Q: The target is a DUF2190 family protein from Clostridium, possibly one domain of it: MVNFIQKGDIIDFFNSTGKDILYGQVVVMGNHIGIAAENITQGKNGGLRTNGVFEFTGVKADTISIGDNLYYDPDKDAVTNNKGSLTVVAGFAISSKEAEKDGTILVKLFNSLSA

The starting binder is an antibody Fv, with heavy (HC) and light (LC) chains each numbered sequentially: VH: QVQLVQSGAEVKKPGSSVKVSCKASGGSSDRLTVGWVRQAPGQGLEWVGSVIIPIGTTNYARKFQGRVTITADKSSNIAYMELTSLRFEDTAVYYCARGRRPREGRALPPSYHGLDVWGQGTTVTVSS VL: QSALTQPPSASGSPGQSVTISCTGTYNDIDYRWVFSWYQQHAGKVPKLMIFEDSERPSGVPDRFSGSKSGNTASLTVSGLQAEDEADYYCSSYDDSDDVLVFGGGTKLTVL

Co-folded model of the target and the binder:
Amino acid sequence: MVNFIQKGDIIDFFNSTGKDILYGQVVVMGNHIGIAAENITQGKNGGLRTNGVFEFTGVKADTISIGDNLYYDPDKDAVTNNKGSLTVVAGFAISSKEAEKDGTILVKLFNSLSA
Amino acid sequence: QVQLVQSGAEVKKPGSSVKVSCKASGGSSDRLTVGWVRQAPGQGLEWVGSVIIPIGTTNYARKFQGRVTITADKSSNIAYMELTSLRFEDTAVYYCARGRRPREGRALPPSYHGLDVWGQGTTVTVSS
Amino acid sequence: QSALTQPPSASGSPGQSVTISCTGTYNDIDYRWVFSWYQQHAGKVPKLMIFEDSERPSGVPDRFSGSKSGNTASLTVSGLQAEDEADYYCSSYDDSDDVLVFGGGTKLTVL
Repeated sequence: MVNFIQKGDIIDFFNSTGKDILYGQVVVMGNHIGIAAENITQGKNGGLRTNGVFEFTGVKADTISIGDNLYYDPDKDAVTNNKGSLTVVAGFAISSKEAEKDGTILVKLFNSLSA
Repeated sequence: QVQLVQSGAEVKKPGSSVKVSCKASGGSSDRLTVGWVRQAPGQGLEWVGSVIIPIGTTNYARKFQGRVTITADKSSNIAYMELTSLRFEDTAVYYCARGRRPREGRALPPSYHGLDVWGQGTTVTVSS
Repeated sequence: QSALTQPPSASGSPGQSVTISCTGTYNDIDYRWVFSWYQQHAGKVPKLMIFEDSERPSGVPDRFSGSKSGNTASLTVSGLQAEDEADYYCSSYDDSDDVLVFGGGTKLTVL
């Protein structure tokens, strides 16, 4: 038997990263992401958004189509449909972006475990 | 610097429609959120809705759903707000304003905006 | 009624500090308020003073400060000056309706 605690749209996160986390910052948790729902001071708890639609920066080189799986690239602070060696899943695209243009993309946060 | 220039004042009859334009100039970004905020005489600020150029995604406050249409022409960087079935209480100054872009590795809900550049306002008067 | 509640007025004398509050109607583990503050002088367009609870845009003096505790934001104006007399509005993304909302405004009078 398990107990319902909360919906989980925002989870409680203890910031032990050594730096303050700013509102809207993408936080990597293993193979998943959360998005800071508030400023989270180092050594304090704060909320991370785990569900919903968010506007991300898309990798400039990519052509992204609606429905593409998107991976978070922490070196570029952007999402890409080119998995390569990336292990962090963001979700899937619900808008499109043309290649070789700076732009944002709407991402439905969706985390799946791959075997 | 981005500047927002709006169309001129309008006087309308109840039951008619108004379409206000907002031209953005002076910026170099290929992404621009245009929000619309109104202020009735002697009253506070009220959110109407927004559009993201060039994506085209819109957001409308529940109060205006069904009466407002916000559009954009990405080639000219002009946003439009059309309000139909005008009532006397729609008399207000209508502002367009630029929402902050989520940069530097931030991800934000598409309806969240810090409104950092404001147009001059367009007075819409609804009278018989 | 707005989802954000502000006092209708506040006042202070030159050199004093004044704090204006803004309270969201939800205080729930699954909702977060993130506040902006706008200043509007009579007959002028609004100006963004604070965003993301406590950040100042370039050109806003540091005597304007913002903070948040739970579902309540505070705008503090220190070293009050005559030109600070204006209406002040808070705003936030409203998680429940997925839209931006504004508070009703606070008229700050400098005595």

Where does it sit?

A: Mostly on strands and adjoining loops. HC CDR-H3 makes backbone hydrogen bonds to target Gly24 and Glu55 and packs against Tyr23, Ile35 and Val53 through Phe56. LC Arg32 and Asp95 form salt bridges with target Glu38 and Arg49. All structures and binding effects here are computed, not measured, and may be mistaken. Each variant is compared with the template, the best design so far.

Q: What do HC L32K and T57S do?

A: They are predicted to stabilize the complex greatly. In CDR-H1, Leu32 has no steady contact, whereas Lys32 packs on target Glu55 and Leu106 and hydrogen-bonds to Thr104. Ser57 gives up a faint touch on Leu106. Lysine's reach and polar tip probably help, though the mutations are not separated. Both enter the template.

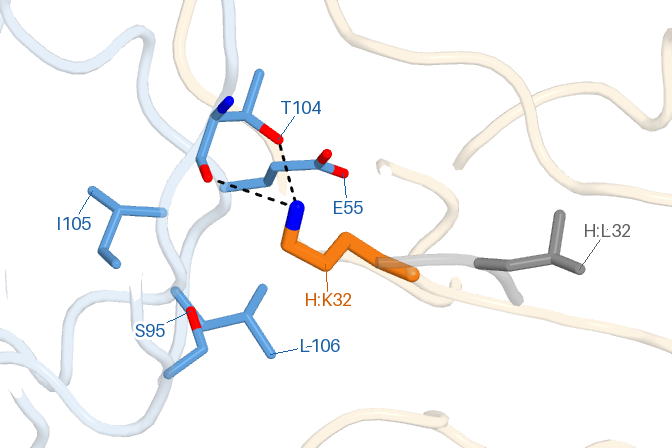
HC L32K near target Glu55, Thr104 and Leu106, with the old side chain gray, the new orange and the target blue. In every panel, a dashed line is a polar contact in that particular model; the text follows the consensus of the predictions, so the two can differ.

Q: And HC A107R with P109T?

A: Strong destabilization is predicted, with no reliable pose. In the template, Ala107 bonds to the backbone of target Gly24 and nestles against Ile35 and Phe56, while Pro109 rests on Phe54. Arginine may not fit, and threonine may loosen CDR-H3.

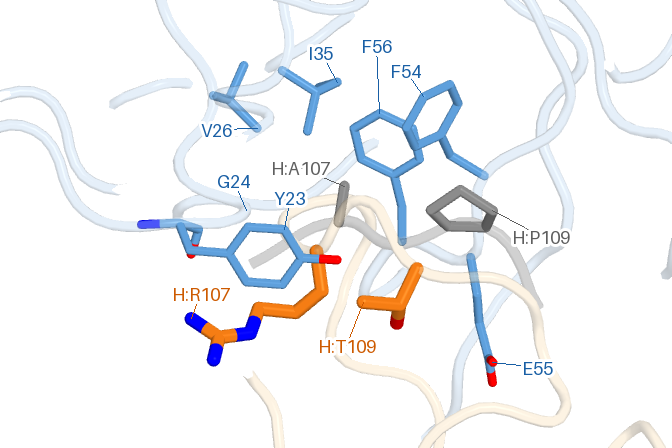
HC A107R and P109T overlaid on the template pose, by target Ile35, Phe54 and Phe56.

Q: What about LC S54N?

A: Predicted stability is essentially unchanged. Neither residue at this CDR-L2 position makes steady target contact, and the template stays.

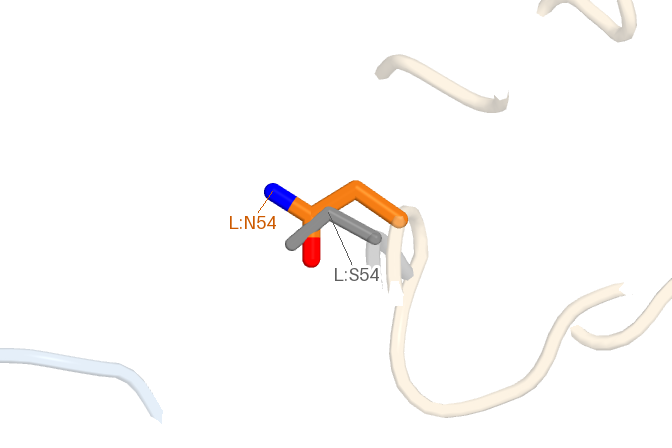
LC S54N, with no target residue close enough to draw.

Q: HC G105D with Y112R?

A: This variant is predicted to destabilize the complex severely and cannot be placed with confidence. Gly105 grazes target Gly24 through Val26 and Asp77, so aspartate could bring crowding and repulsion. Tyr112 packs on and hydrogen-bonds to target Arg49, which another arginine might repel.

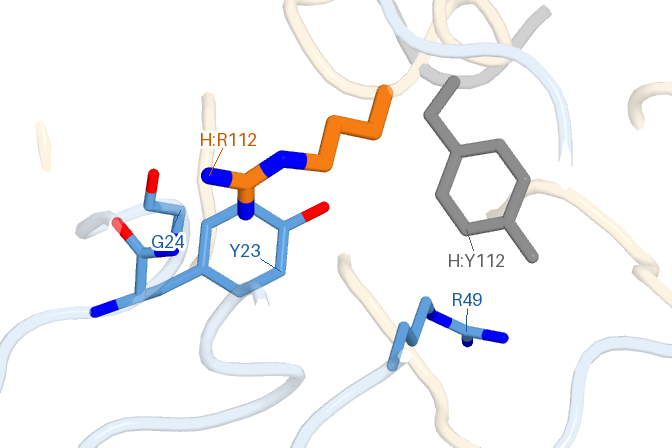
HC Y112R overlaid on the template pose, by target Tyr23 and Arg49.

Q: How do HC R106L and LC V34L fare?

A: They are predicted to destabilize the complex substantially. Arg106 packs on target Leu22 and Gly24 and hydrogen-bonds to the Tyr23 backbone; Leu106 holds none of these. LC Leu34 keeps Tyr23 and adds Glu38, but HC Tyr112 loses Arg49. Removing the polar group at 106 is one plausible cause.

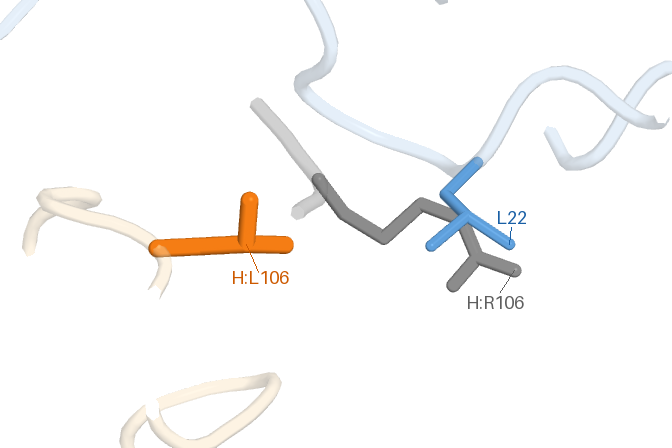
HC R106L beside target Leu22.

Q: And HC R106S with L108F?

A: The prediction is a large destabilization, without a dependable pose. Serine may be too short to replace Arg106's contacts. Leu108 packs on target Tyr23 and shares a backbone bond with Glu55, which a bulkier ring could disturb.

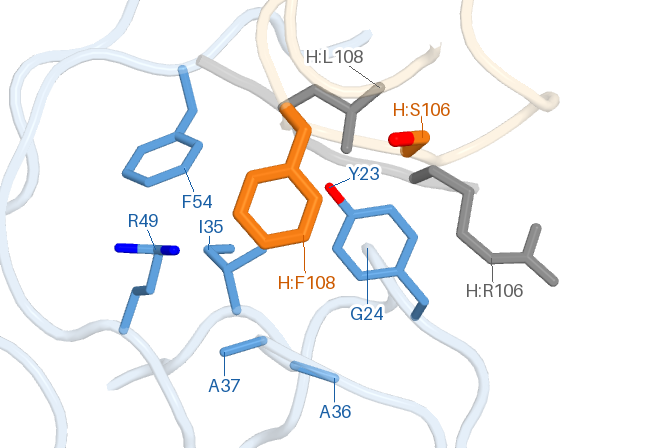
HC R106S and L108F near target Tyr23, Ile35 and Phe54.

Q: What does HC P102S do?

A: It is predicted to destabilize the complex. Pro102 packs on target Glu55 and Thr104. Serine keeps Glu55 and bonds to it through its own backbone, but loses Thr104. Proline's packing and rigidity may be worth more than that bond.

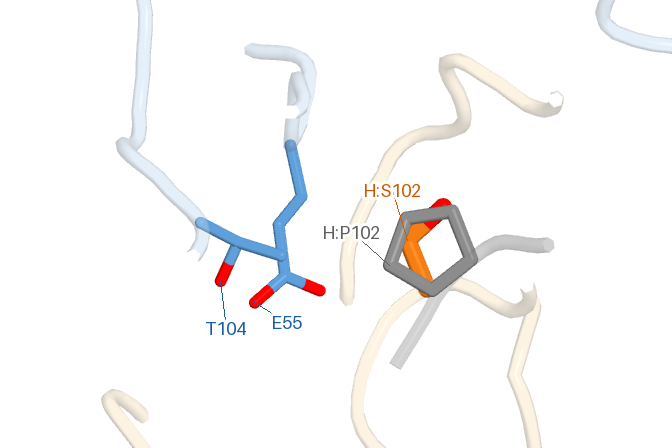
HC P102S beside target Glu55 and Thr104.

Q: HC R101W with LC E52R?

A: These are predicted to destabilize the complex heavily, leaving the pose uncertain. In the template, HC Arg101 lies against target Thr104 and LC Glu52 against Tyr23. Either the rigid indole or the charge reversal could be responsible.

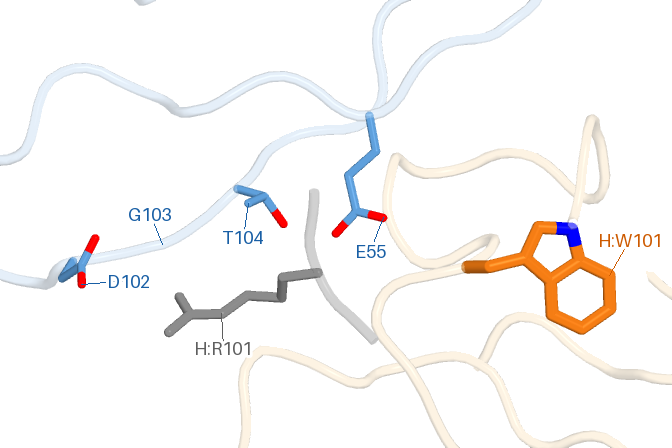
HC R101W overlaid on the template pose, by target Glu55 and Thr104.

Q: What about HC A107N alone?

A: Sharp destabilization is predicted, and no trustworthy pose emerges. Like arginine, asparagine is larger and more polar than alanine, suggesting that the space by target Ile35 and Phe56 suits a small nonpolar group.

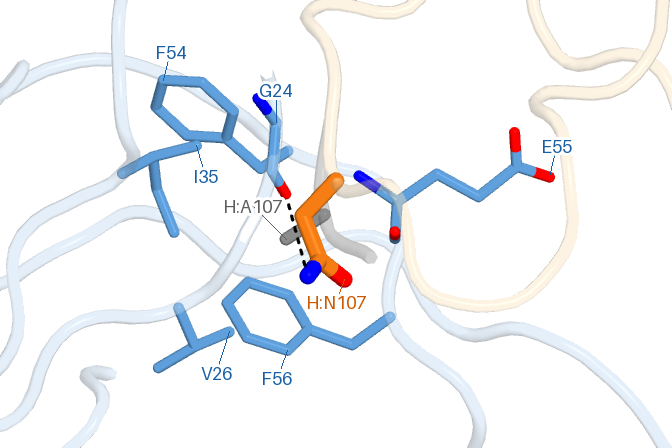
HC A107N among target Gly24, Ile35 and Phe56.

Q: And HC K32L with LC I29V?

A: The pair is predicted to destabilize the complex greatly. Restoring leucine erases Lys32's contacts with target Glu55, Thr104 and Leu106, and HC Pro54 leaves Ser95 and Leu106. LC position 29 trades a brush with Ile10 for packing on Gln6. This supports a role for lysine without isolating it.

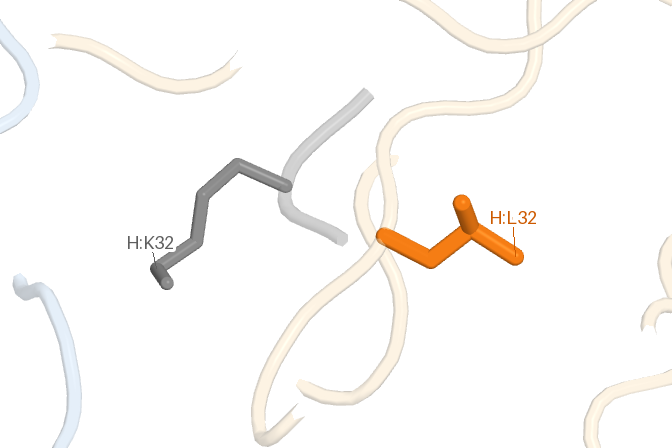
HC K32L, with no target residue within drawing range.

Q: How does HC D30A fare?

A: It is predicted to destabilize the complex markedly. Asp30 hydrogen-bonds to the backbone of target Thr104, while alanine has no steady contact. HC Lys32 also loses a bond to Thr104, so these CDR-H1 neighbors may work together.

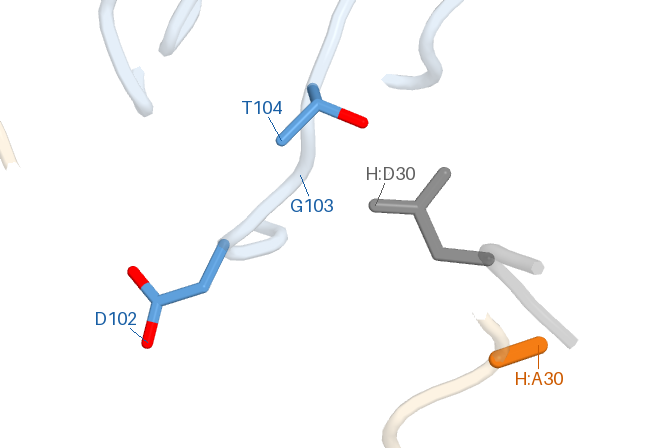
HC D30A near target Asp102, Gly103 and Thr104.

Q: HC I55F with R101H?

A: Considerable destabilization is predicted. Ile55 in CDR-H2 packs on target Ile94, but phenylalanine only skims Ser95. Histidine has just a glancing hold on Thr104, where Arg101 packs, and HC Lys32 loses its bonds there. Either ring may unsettle this patch.

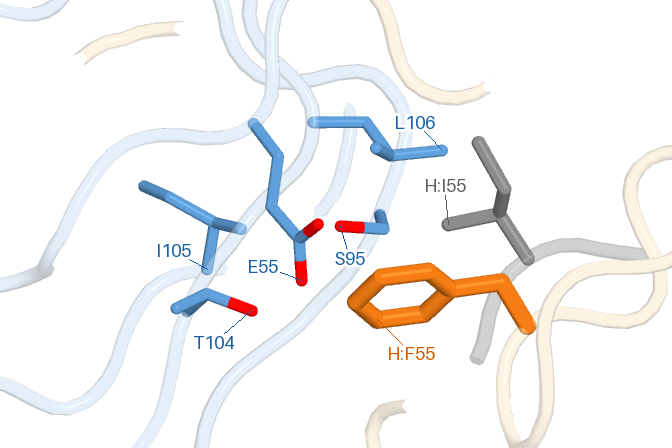
HC I55F near target Ser95 and Leu106.

Q: What about LC D30T with R32S?

A: The complex is predicted to be about as stable as before, so the template stays. Asp30 has little contact to lose, but Ser32 gives up Arg32's salt bridge with target Glu38 and its packing on Ile10 and Ala37. These may be dispensable, or offset by a new backbone bond between HC Gly105 and target Val26.

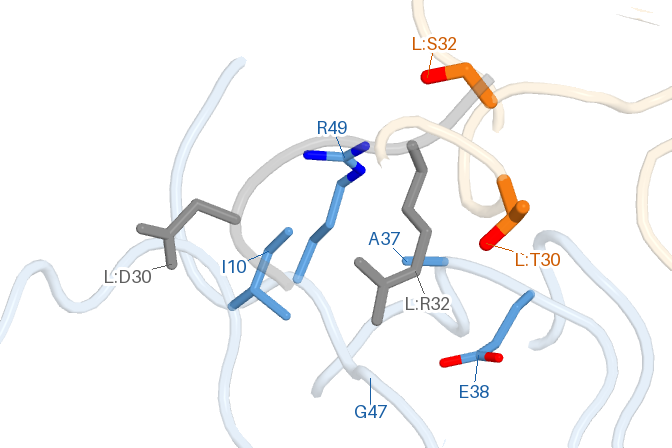
LC D30T and R32S near target Ile10, Ala37 and Glu38.

Q: And HC T58A with LC D95E?

A: They are predicted to stabilize the complex. The longer glutamate in CDR-L3 keeps the salt bridge with target Arg49 and also packs on Lys7. Position 58 has no steady contact either way. HC Gly105 gains a backbone bond to Val26, while HC Tyr112 leaves Arg49. Credit cannot be divided, and both mutations join the template.

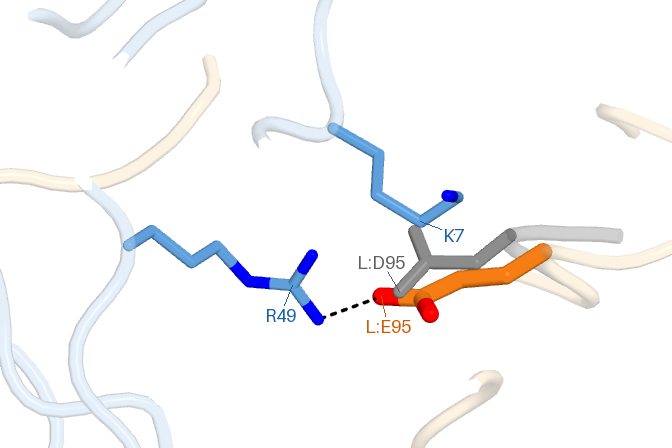
LC D95E with target Lys7 and Arg49.

Q: What does HC G105E do?

A: It is predicted to destabilize the complex drastically, with no credible pose. The template's Gly105 makes backbone bonds with target Val26 and Asp77. As with aspartate, an acidic side chain probably obstructs this close approach.

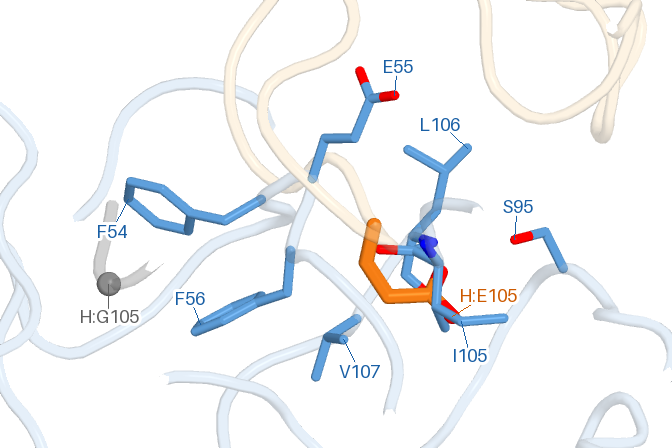
HC G105E overlaid on the template pose, by target Phe54, Glu55 and Phe56.

Q: And HC R106Q?

A: This mutation is predicted to stabilize the complex and is kept. Glutamine retains the bond to the target's Tyr23 backbone and the packing on Gly24, shedding Leu22 and Gln25. HC Asp30 gains bonds to Thr104. Given the leucine and serine variants, polar reach seems more important than charge, though the local contacts do not explain the gain.

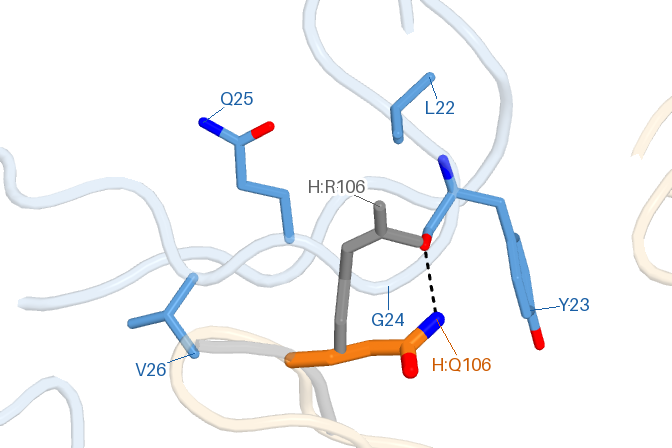
HC R106Q beside target Leu22 through Val26.

Q: Which design is best overall?

A: The one carrying HC L32K, T57S, T58A and R106Q with LC D95E, predicted to form a far more stable complex than the start: VH: QVQLVQSGAEVKKPGSSVKVSCKASGGSSDRKTVGWVRQAPGQGLEWVGSVIIPIGSANYARKFQGRVTITADKSSNIAYMELTSLRFEDTAVYYCARGRRPREGQALPPSYHGLDVWGQGTTVTVSS VL: QSALTQPPSASGSPGQSVTISCTGTYNDIDYRWVFSWYQQHAGKVPKLMIFEDSERPSGVPDRFSGSKSGNTASLTVSGLQAEDEADYYCSSYDESDDVLVFGGGTKLTVL

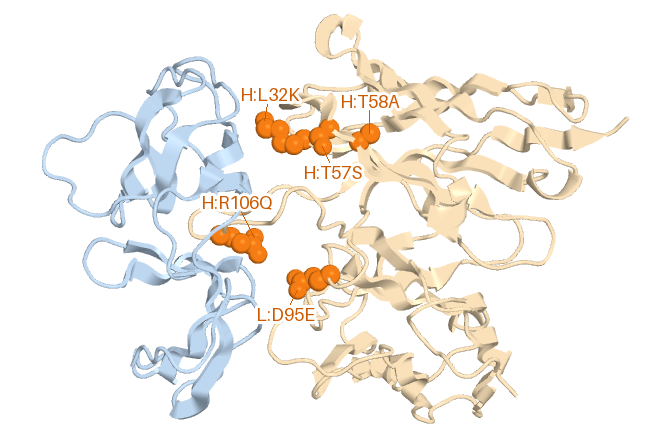
The final complex, target pale blue and binder pale orange, with mutated side chains as orange spheres.

Q: What does this target want from a binder?

A: The predictions favor a CDR-H3 that pairs with the target's backbone: glycine at HC 105, glutamine's neutral polar reach at 106, and small nonpolar alanine at 107. HC Pro102, Leu108 and Pro109 supply packing, though only Pro102 is varied alone. Around target Thr104, they favor hydrogen bonding from HC Asp30 and probably Lys32. An acidic LC 95 complements target Arg49, while LC 30, 32 and 54 appear tolerant.

They disfavor acidic side chains at HC 105, larger polar ones at 107, and removing Asp30 or Pro102. Aromatic replacements at HC 55, 101 and 108 are also suspect, but that evidence comes only from paired mutations.